Side-chain swaps in a nanobody against a putative Fis-like DNA-binding protein

The target is a putative Fis-like DNA-binding protein: MPNRTYDIAYCIEQNLVLYFRTLDGQPAANVYGMVLRQVEKPMLEVVMAQCGGNQSKAADMLGINRNTLRKKLTEHGLL

The starting nanobody, numbered sequentially along its chain, is: AVQLQASGGGFVQPGGSLRLSCAASGFTNPPIGMGWFRQAPGKEREFVSYIFRRLGSIHYEDSVKGRFTISRDNSKNTVYLQMNSLRAEDTATYYCAAATPFIDIRDPNAPFYWGQGTQVTVSS

Folding the sequences together gives this model.
């Protein structure tokens, strides 16, 4: 079996399986947003560090416009 | 209070070496990165190098690549700048800089926390 520790899809699967196991009778809520926020933050952190905090370079690398990037950075407390 | 304590400056001959260090204290959360700027008399403060705490991404100004090496000790919130093959043009006050959010690391007007500086003088 190949090492799947760094496979994004596998990591999301494993974390969600664990999440559902720990719900002791509580309903799951906002799973879509929960997963997106968890994926977005590390992605933005890595790309911003690679680009030295230059938002224009990071937006180009991410394939999104700079205003969208700035909004996401603010939402994640990265600015 | 946040403090950045820089040390290791001095007087060296061209071709010599110096090692700067900068220890950060007083941050509620560790800064996302730390680095160095320098300012020669009559010139603007300019970027030298920066290292990000978590991922260790490293950036250098072109004129120092291959001669300067930045490193970090996250357990001590400390960064180091090993300066080899020093030239007269490297003479400056070297300032440690730290940021808690992402900022443009190459912009001296970005809202860094700043140390007081340590003098590096390279002269024959």
């Amino acid at each position: 079996m190949p090492n799947r520790t760094y496979d994004i899809a596998y990591c999301i699967e494993q974390n969600l399986v664990l999440y559902f196991r720990t719900l002791d009778g509580q309903p799951a809520a906002n799973v879509y947003g929960m997963v997106l926020r968890q994926v977005e933050k590390p992605m933005l952190e890595v790309v911003m560090a690679q680009c030295g905090g230059n938002q224009s370079k990071a937006a180009d690398m991410l394939g999104i416009n700079r205003n969208t990037l700035r909004k996401k950075l603010t939402e994640h407390g990265l600015l | 209070a946040v403090q950045l304590q820089a040390s290791g400056g001095g007087f060296v001959q061209p071709g010599g070496s110096l090692r700067l260090s900068c220890a950060a204290s007083g941050f509620t959360n560790p800064p996302i990165g730390m680095g160095w700027f320098r300012q020669a008399p009559g010139k603007e403060r300019e970027f030298v190098s920066y290292i990000f705490r978590r991922l260790g991404s490293i950036h250098y100004e072109d004129s120092v690549k291959g001669r300067f090496t930045i490193s970090r000790d996250n357990s001590k919130n400390t960064v180091y700048l090993q300066m080899n093959s020093l030239r007269a043009e490297d003479t400056a006050t070297y300032y440690c800089a730290a940021a808690t959010p992402f900022i443009d690391i190459r912009d001296p007007n970005a809202p860094f926390y700043w140390g007081q500086g340590t003098q590096v003088t390279v002269s024959s």

Every structure here, and every verdict on whether a swap helps, harms or preserves binding, comes from computation rather than measurement.

Round 1. In the binder's CDR3 loop, Phe102 rests against target Glu45, Met48, Ala49 and Leu78 and shares a backbone hydrogen bond with Leu78. Binder Asp104 grazes target Gly52, Gly53 and Asn54. What do F102V and D104S do together?

Prediction: Computed binding goes down, and the starting design remains the current lead. The variant cannot be placed reliably on the target. Losing the aromatic ring is a plausible cause, but the two swaps cannot be separated.

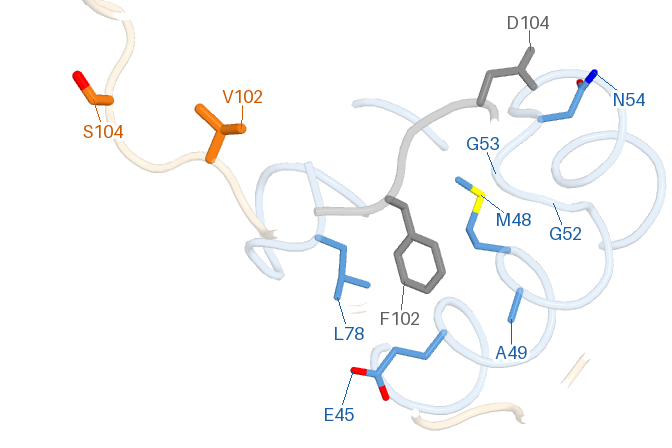
F102V and D104S overlaid on the earlier pose, with old side chains gray, new ones orange, and target residues including Glu45, Gly52 and Leu78 blue. Here and below, any dashes link polar atoms that lie close in one sampled model; the description keeps to bonds found in a majority of the models.

Round 2. Binder Pro101 leans on Leu79, the target's terminal residue. What follows from P101G?

Prediction: Predicted binding is greatly improved, and this variant becomes the current lead. Gly101 only brushes target Leu78 and Leu79, so added packing does not explain the gain. Glycine's flexible backbone may let neighbouring Phe102 settle more comfortably.

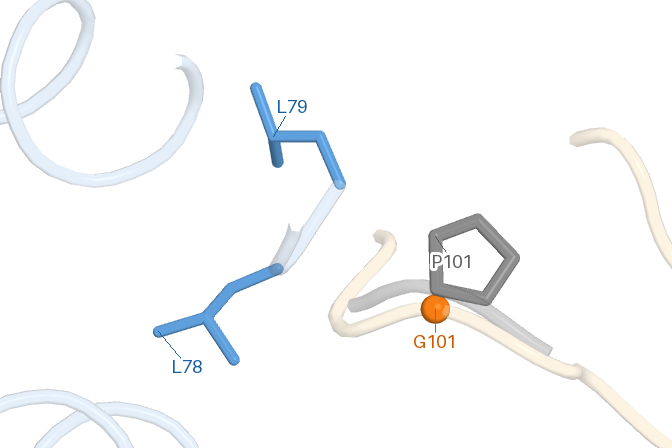
P101G beside target Leu78 and Leu79.

Round 3. Binder Phe102 spans target Leu78 and the helix bearing Glu45, Met48 and Ala49. How does F102A fare?

Prediction: The predicted loss is large, and no dependable pose emerges. A methyl group probably cannot cover the surface that the ring buries.

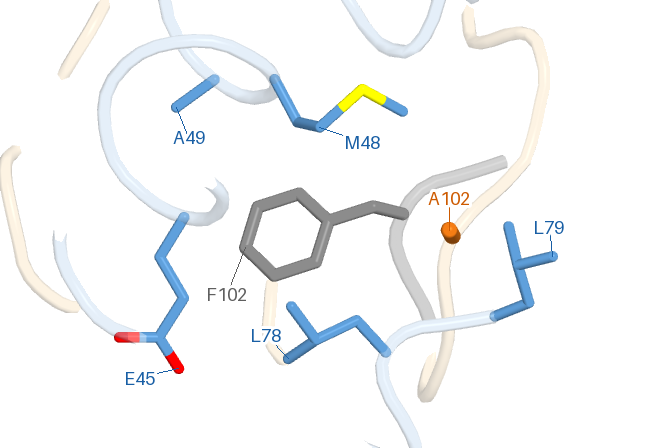
F102A overlaid on the earlier pose, near target Glu45, Met48, Ala49 and Leu78.

Round 4. F102W offers a larger ring to the same four target residues that binder Phe102 touches. What is the effect?

Prediction: Computed binding goes down sharply. Trp102 keeps all those partners and the backbone hydrogen bond, so the contacts leave the result unexplained. The bulkier indole may fit only with strain.

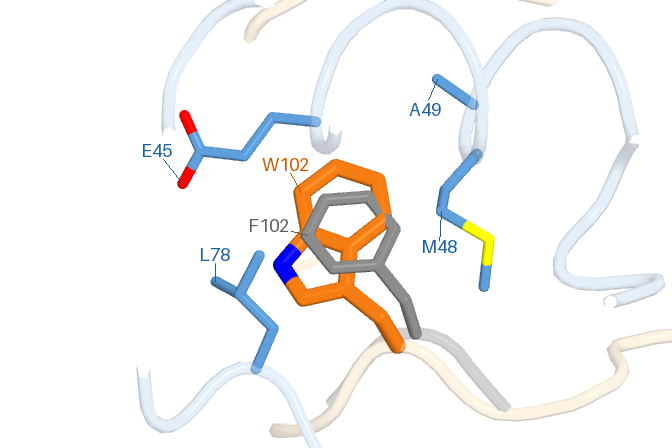
F102W against target Glu45, Met48, Ala49 and Leu78.

Round 5. Binder Ile105 lies against target Gly52, their backbones hydrogen bonded, while binder Phe102 covers the patch around target Met48. What happens with F102D and I105L?

Prediction: Predicted binding is much reduced, with no trustworthy placement. Aspartate would bring a negative charge near target Glu45 and onto nonpolar surface, though the leucine may also contribute.

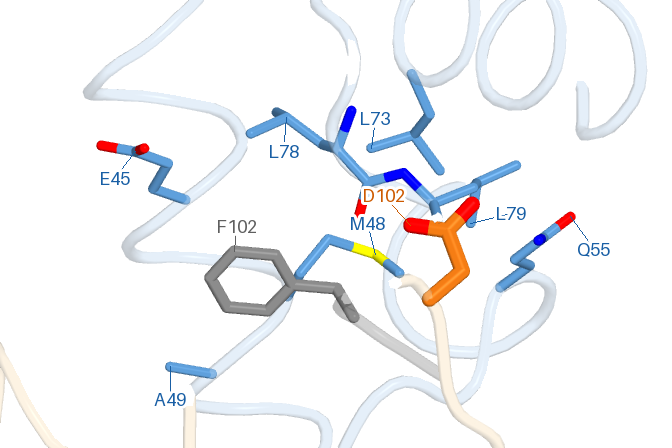
F102D overlaid on the earlier pose, near target Glu45, Met48, Ala49 and Leu78.

Round 6. His59, in the binder's CDR2, hydrogen bonds to the backbone of target Ala49 and touches Gly52. Binder Gly101 skims target Leu78 and Leu79. What comes of H59K with G101Y?

Prediction: The pair brings a large predicted loss and an uncertain pose. Lysine may miss histidine's hydrogen bond, tyrosine may crowd the loop, or both.

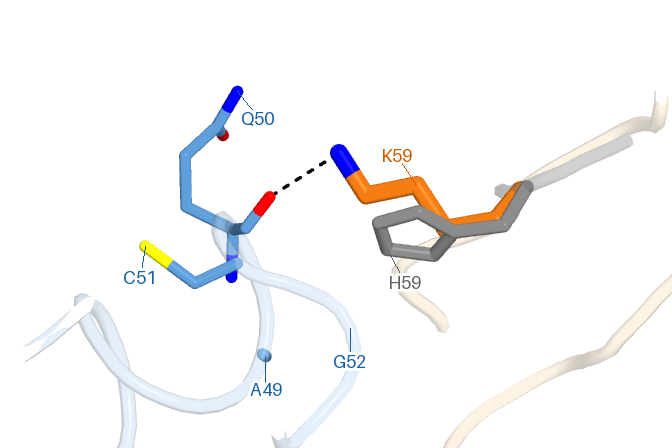
H59K beside target Ala49, Gln50, Cys51 and Gly52.

Round 7. Binder Ile105 meets target Gly52 through both packing and a backbone hydrogen bond. How does I105N affect the design?

Prediction: Computed binding goes far down, and the complex has no convincing arrangement. Asparagine could make the same backbone bond, which suggests that isoleucine's nonpolar, branched side chain matters for packing or loop shape.

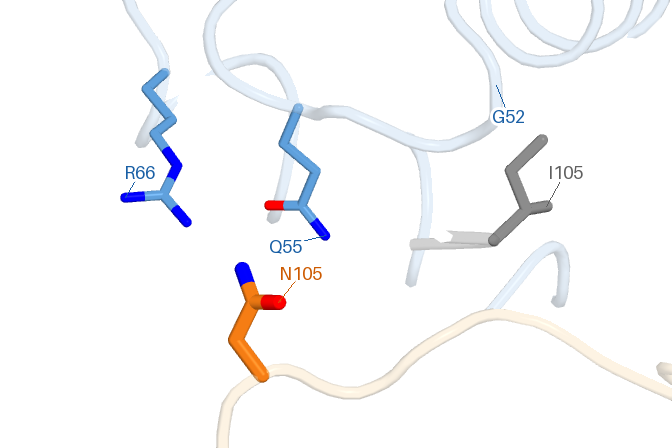
I105N overlaid on the earlier pose, with target Gly52, Gln55 and Arg66.

Round 8. Arg54, in the binder's CDR2, forms a salt bridge with target Glu45. What does R54L do?

Prediction: Predicted binding is strongly reduced, without a reliable pose. Leucine cannot pair with the glutamate's charge, so the missing salt bridge is the likely cause.

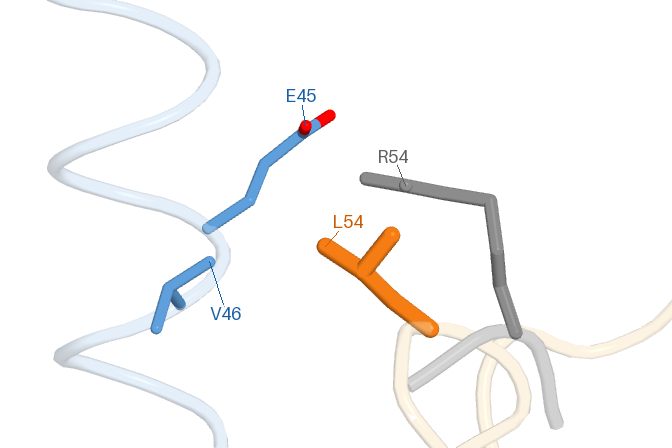
R54L near target Glu45 and Val46.

Round 9. Binder Leu55 sits against target Val46, next to Glu45. What is the result of L55K?

Prediction: A heavy predicted loss follows, and the binder's placement is unresolved. Despite the acid nearby, this position seems to need a nonpolar partner for the valine.

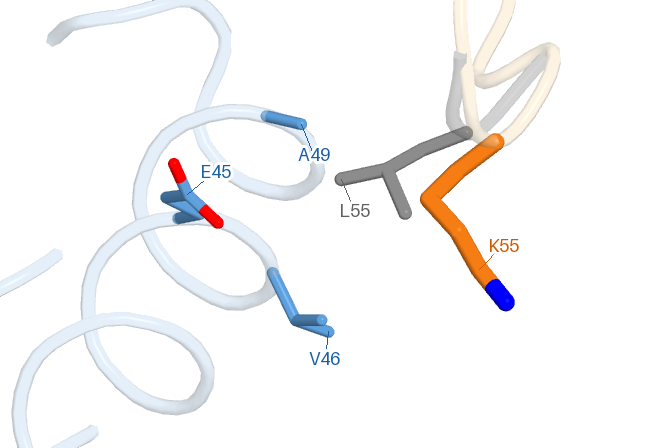
L55K overlaid on the earlier pose, with target Glu45, Val46 and Ala49.

Round 10. Binder Gly101 makes only glancing contact with target Leu78 and Leu79. How does G101W compare?

Prediction: Computed binding goes down steeply, leaving no credible pose. Since glycine outperforms both proline and tryptophan, small size or backbone freedom probably counts for more here than hydrophobic surface.

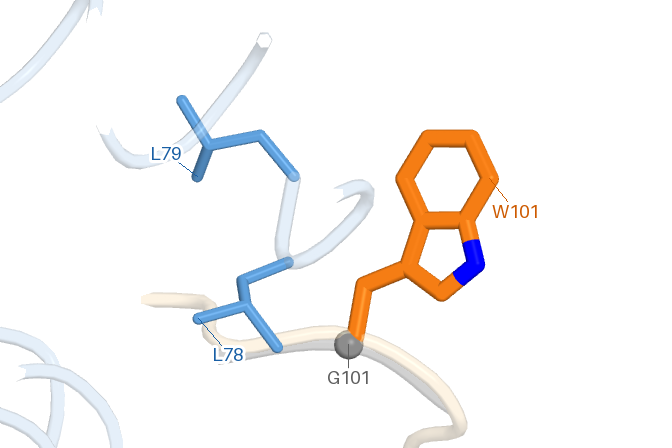
G101W beside target Leu78 and Leu79.

Round 11. Ser57, in the binder's CDR2, touches target Ala49. What does S57I change?

Prediction: Predicted binding is improved, and Ile57 joins Gly101 in the current lead. Isoleucine keeps the contact with target Ala49 and also reaches Gln50. A larger nonpolar side chain likely covers this face of the helix better.

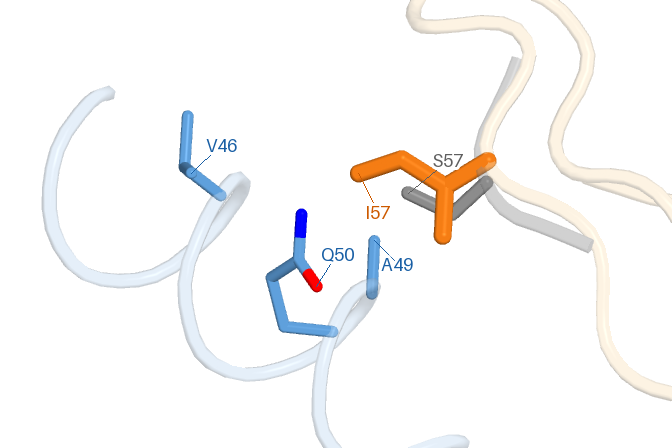
S57I against target Val46, Ala49 and Gln50.

Round 12. Binder Arg53 has no lasting contact with the target, while Phe102 still meets target Glu45, Met48, Ala49 and Leu78. What happens with R53L and F102Y?

Prediction: Computed binding goes up, and both swaps enter the current lead. Tyr102 retains phenylalanine's contacts and adds a hydrogen bond to target Glu45. Binder Leu53 finds no steady partner, and Ile57 loses its contact with target Gln50. The new hydrogen bond is an attractive explanation, but neither swap is tested alone.

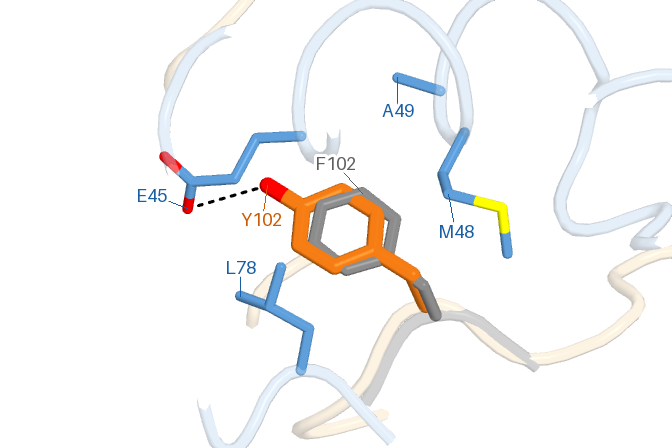
F102Y against target Glu45, Met48, Ala49 and Leu78.

Round 13. Binder Tyr102 now hydrogen bonds to target Glu45 while covering Met48, Ala49 and Leu78. What does Y102K bring?

Prediction: It brings a large predicted loss, with no well-defined pose. Lysine could in principle pair with the glutamate, but charge apparently cannot replace the ring's packing.

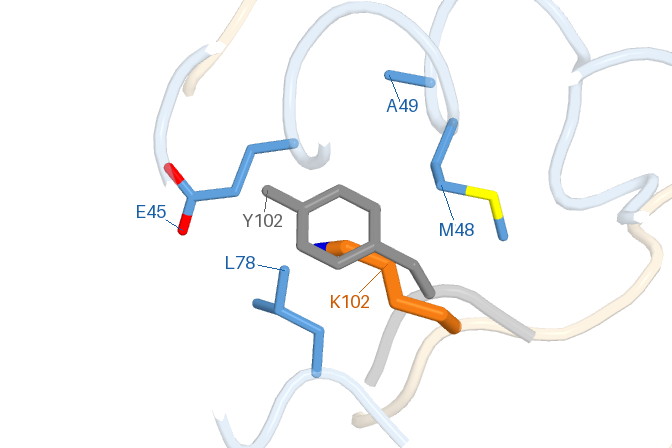
Y102K with target Glu45, Met48, Ala49 and Leu78.

Round 14. Binder Ile57 touches target Ala49, and binder Tyr102 links the target's helix to Leu78. How do I57V and Y102R fare together?

Prediction: Predicted binding is greatly reduced. Val57 still touches target Ala49. Arg102 forms a salt bridge with target Glu45, touches Leu78 and hydrogen bonds to its backbone, but gives up Met48 and Ala49. That lost packing is the likelier cause, although this pair alone cannot show it.

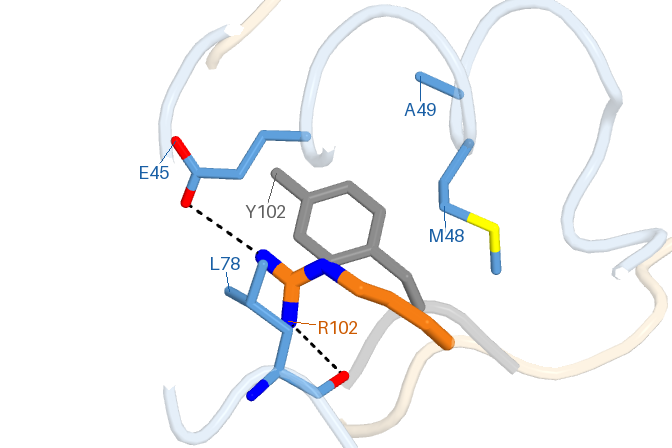
Y102R with target Glu45, Met48, Ala49 and Leu78.

Round 15. Binder Ile57 rests on target Ala49, and binder Ile103 scarcely reaches target Gly52 and Gly53. What follows from I57F and I103Y?

Prediction: Predicted binding is essentially unchanged, so the current lead stays. Phe57 contacts target Val46, Ala49 and Gln50, and Tyr103 meets target Leu79. Binder Leu55 picks up target Glu45, while binder Tyr102 loses Ala49. The gains and the loss may offset each other.

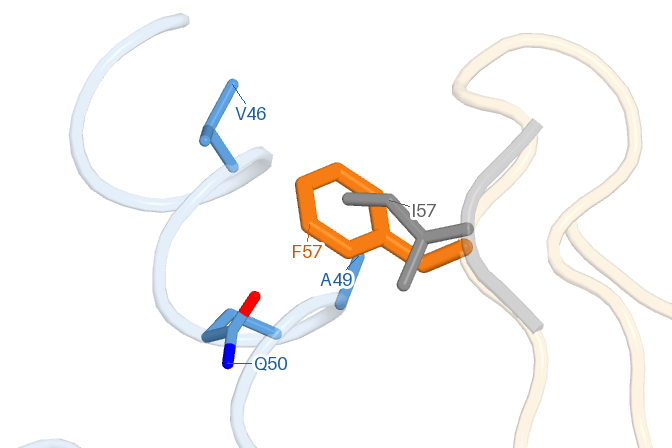
I57F against target Val46, Ala49 and Gln50.

Round 16. Binder Leu55 contacts target Val46. What is the effect of L55F?

Prediction: Computed binding holds about level, and the swap is not kept. Phe55 spreads across target Glu45, Val46 and Ala49, but binder Tyr102 again loses Ala49. The rings may be competing for the same small surface.

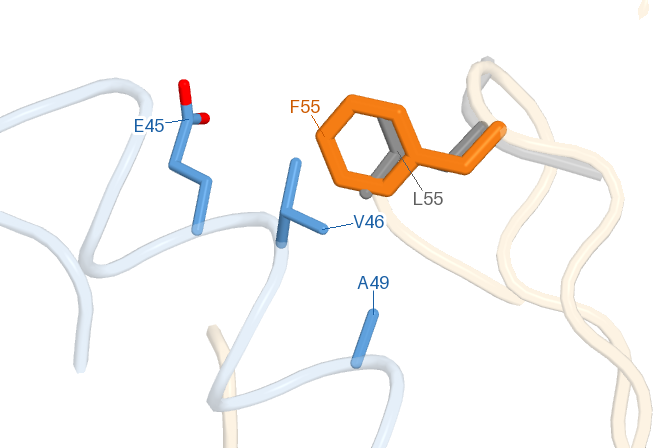
L55F against target Glu45, Val46 and Ala49.

Round 17. Binder Tyr102 engages target Glu45, Met48, Ala49 and Leu78. What does Y102R do on its own?

Prediction: Computed binding goes down by a wide margin. Arg102 makes a salt bridge with target Glu45 and touches Leu78, but lacks the backbone hydrogen bond and the contacts with Met48 and Ala49. This swap is thus damaging without I57V, probably because an ion pair cannot make up for the ring.

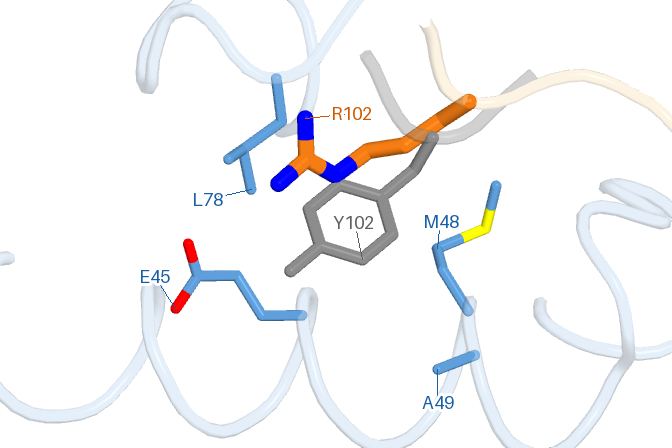
Y102R near target Glu45, Met48, Ala49 and Leu78.

The best design overall carries R53L, S57I, P101G and F102Y. Its interface is modelled with confidence, and its predicted binding is greatly improved over the start.

Its sequence is: AVQLQASGGGFVQPGGSLRLSCAASGFTNPPIGMGWFRQAPGKEREFVSYIFLRLGIIHYEDSVKGRFTISRDNSKNTVYLQMNSLRAEDTATYYCAAATGYIDIRDPNAPFYWGQGTQVTVSS

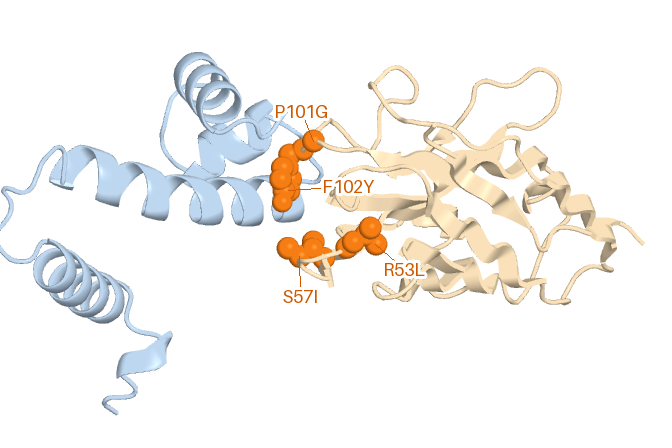
The whole final complex, with the target pale blue, the binder pale orange and the side chains that differ from the start as orange spheres.

The predictions favor a binder that covers the target's helix from Glu45 to Ala49 and makes backbone hydrogen bonds to loop residues Gly52 and Leu78. Binder position 102 is central and does best with a single aromatic ring, either phenylalanine or, as in the best design alongside Leu53, tyrosine. Around it, they favor glycine at 101, arginine at 54 to pair with target Glu45, leucine or phenylalanine at 55, and isoleucine at 57 and 105. Binder Phe52 and His59 also contact target Ala49 and Gly52, though neither is varied alone.

They disfavor small, charged or oversized side chains at binder position 102, proline or bulky rings at 101, loss of the charge at 54, lysine at 55 and asparagine at 105. Extra aromatic bulk at 55, or at 57 and 103 together, adds contacts without a predicted gain.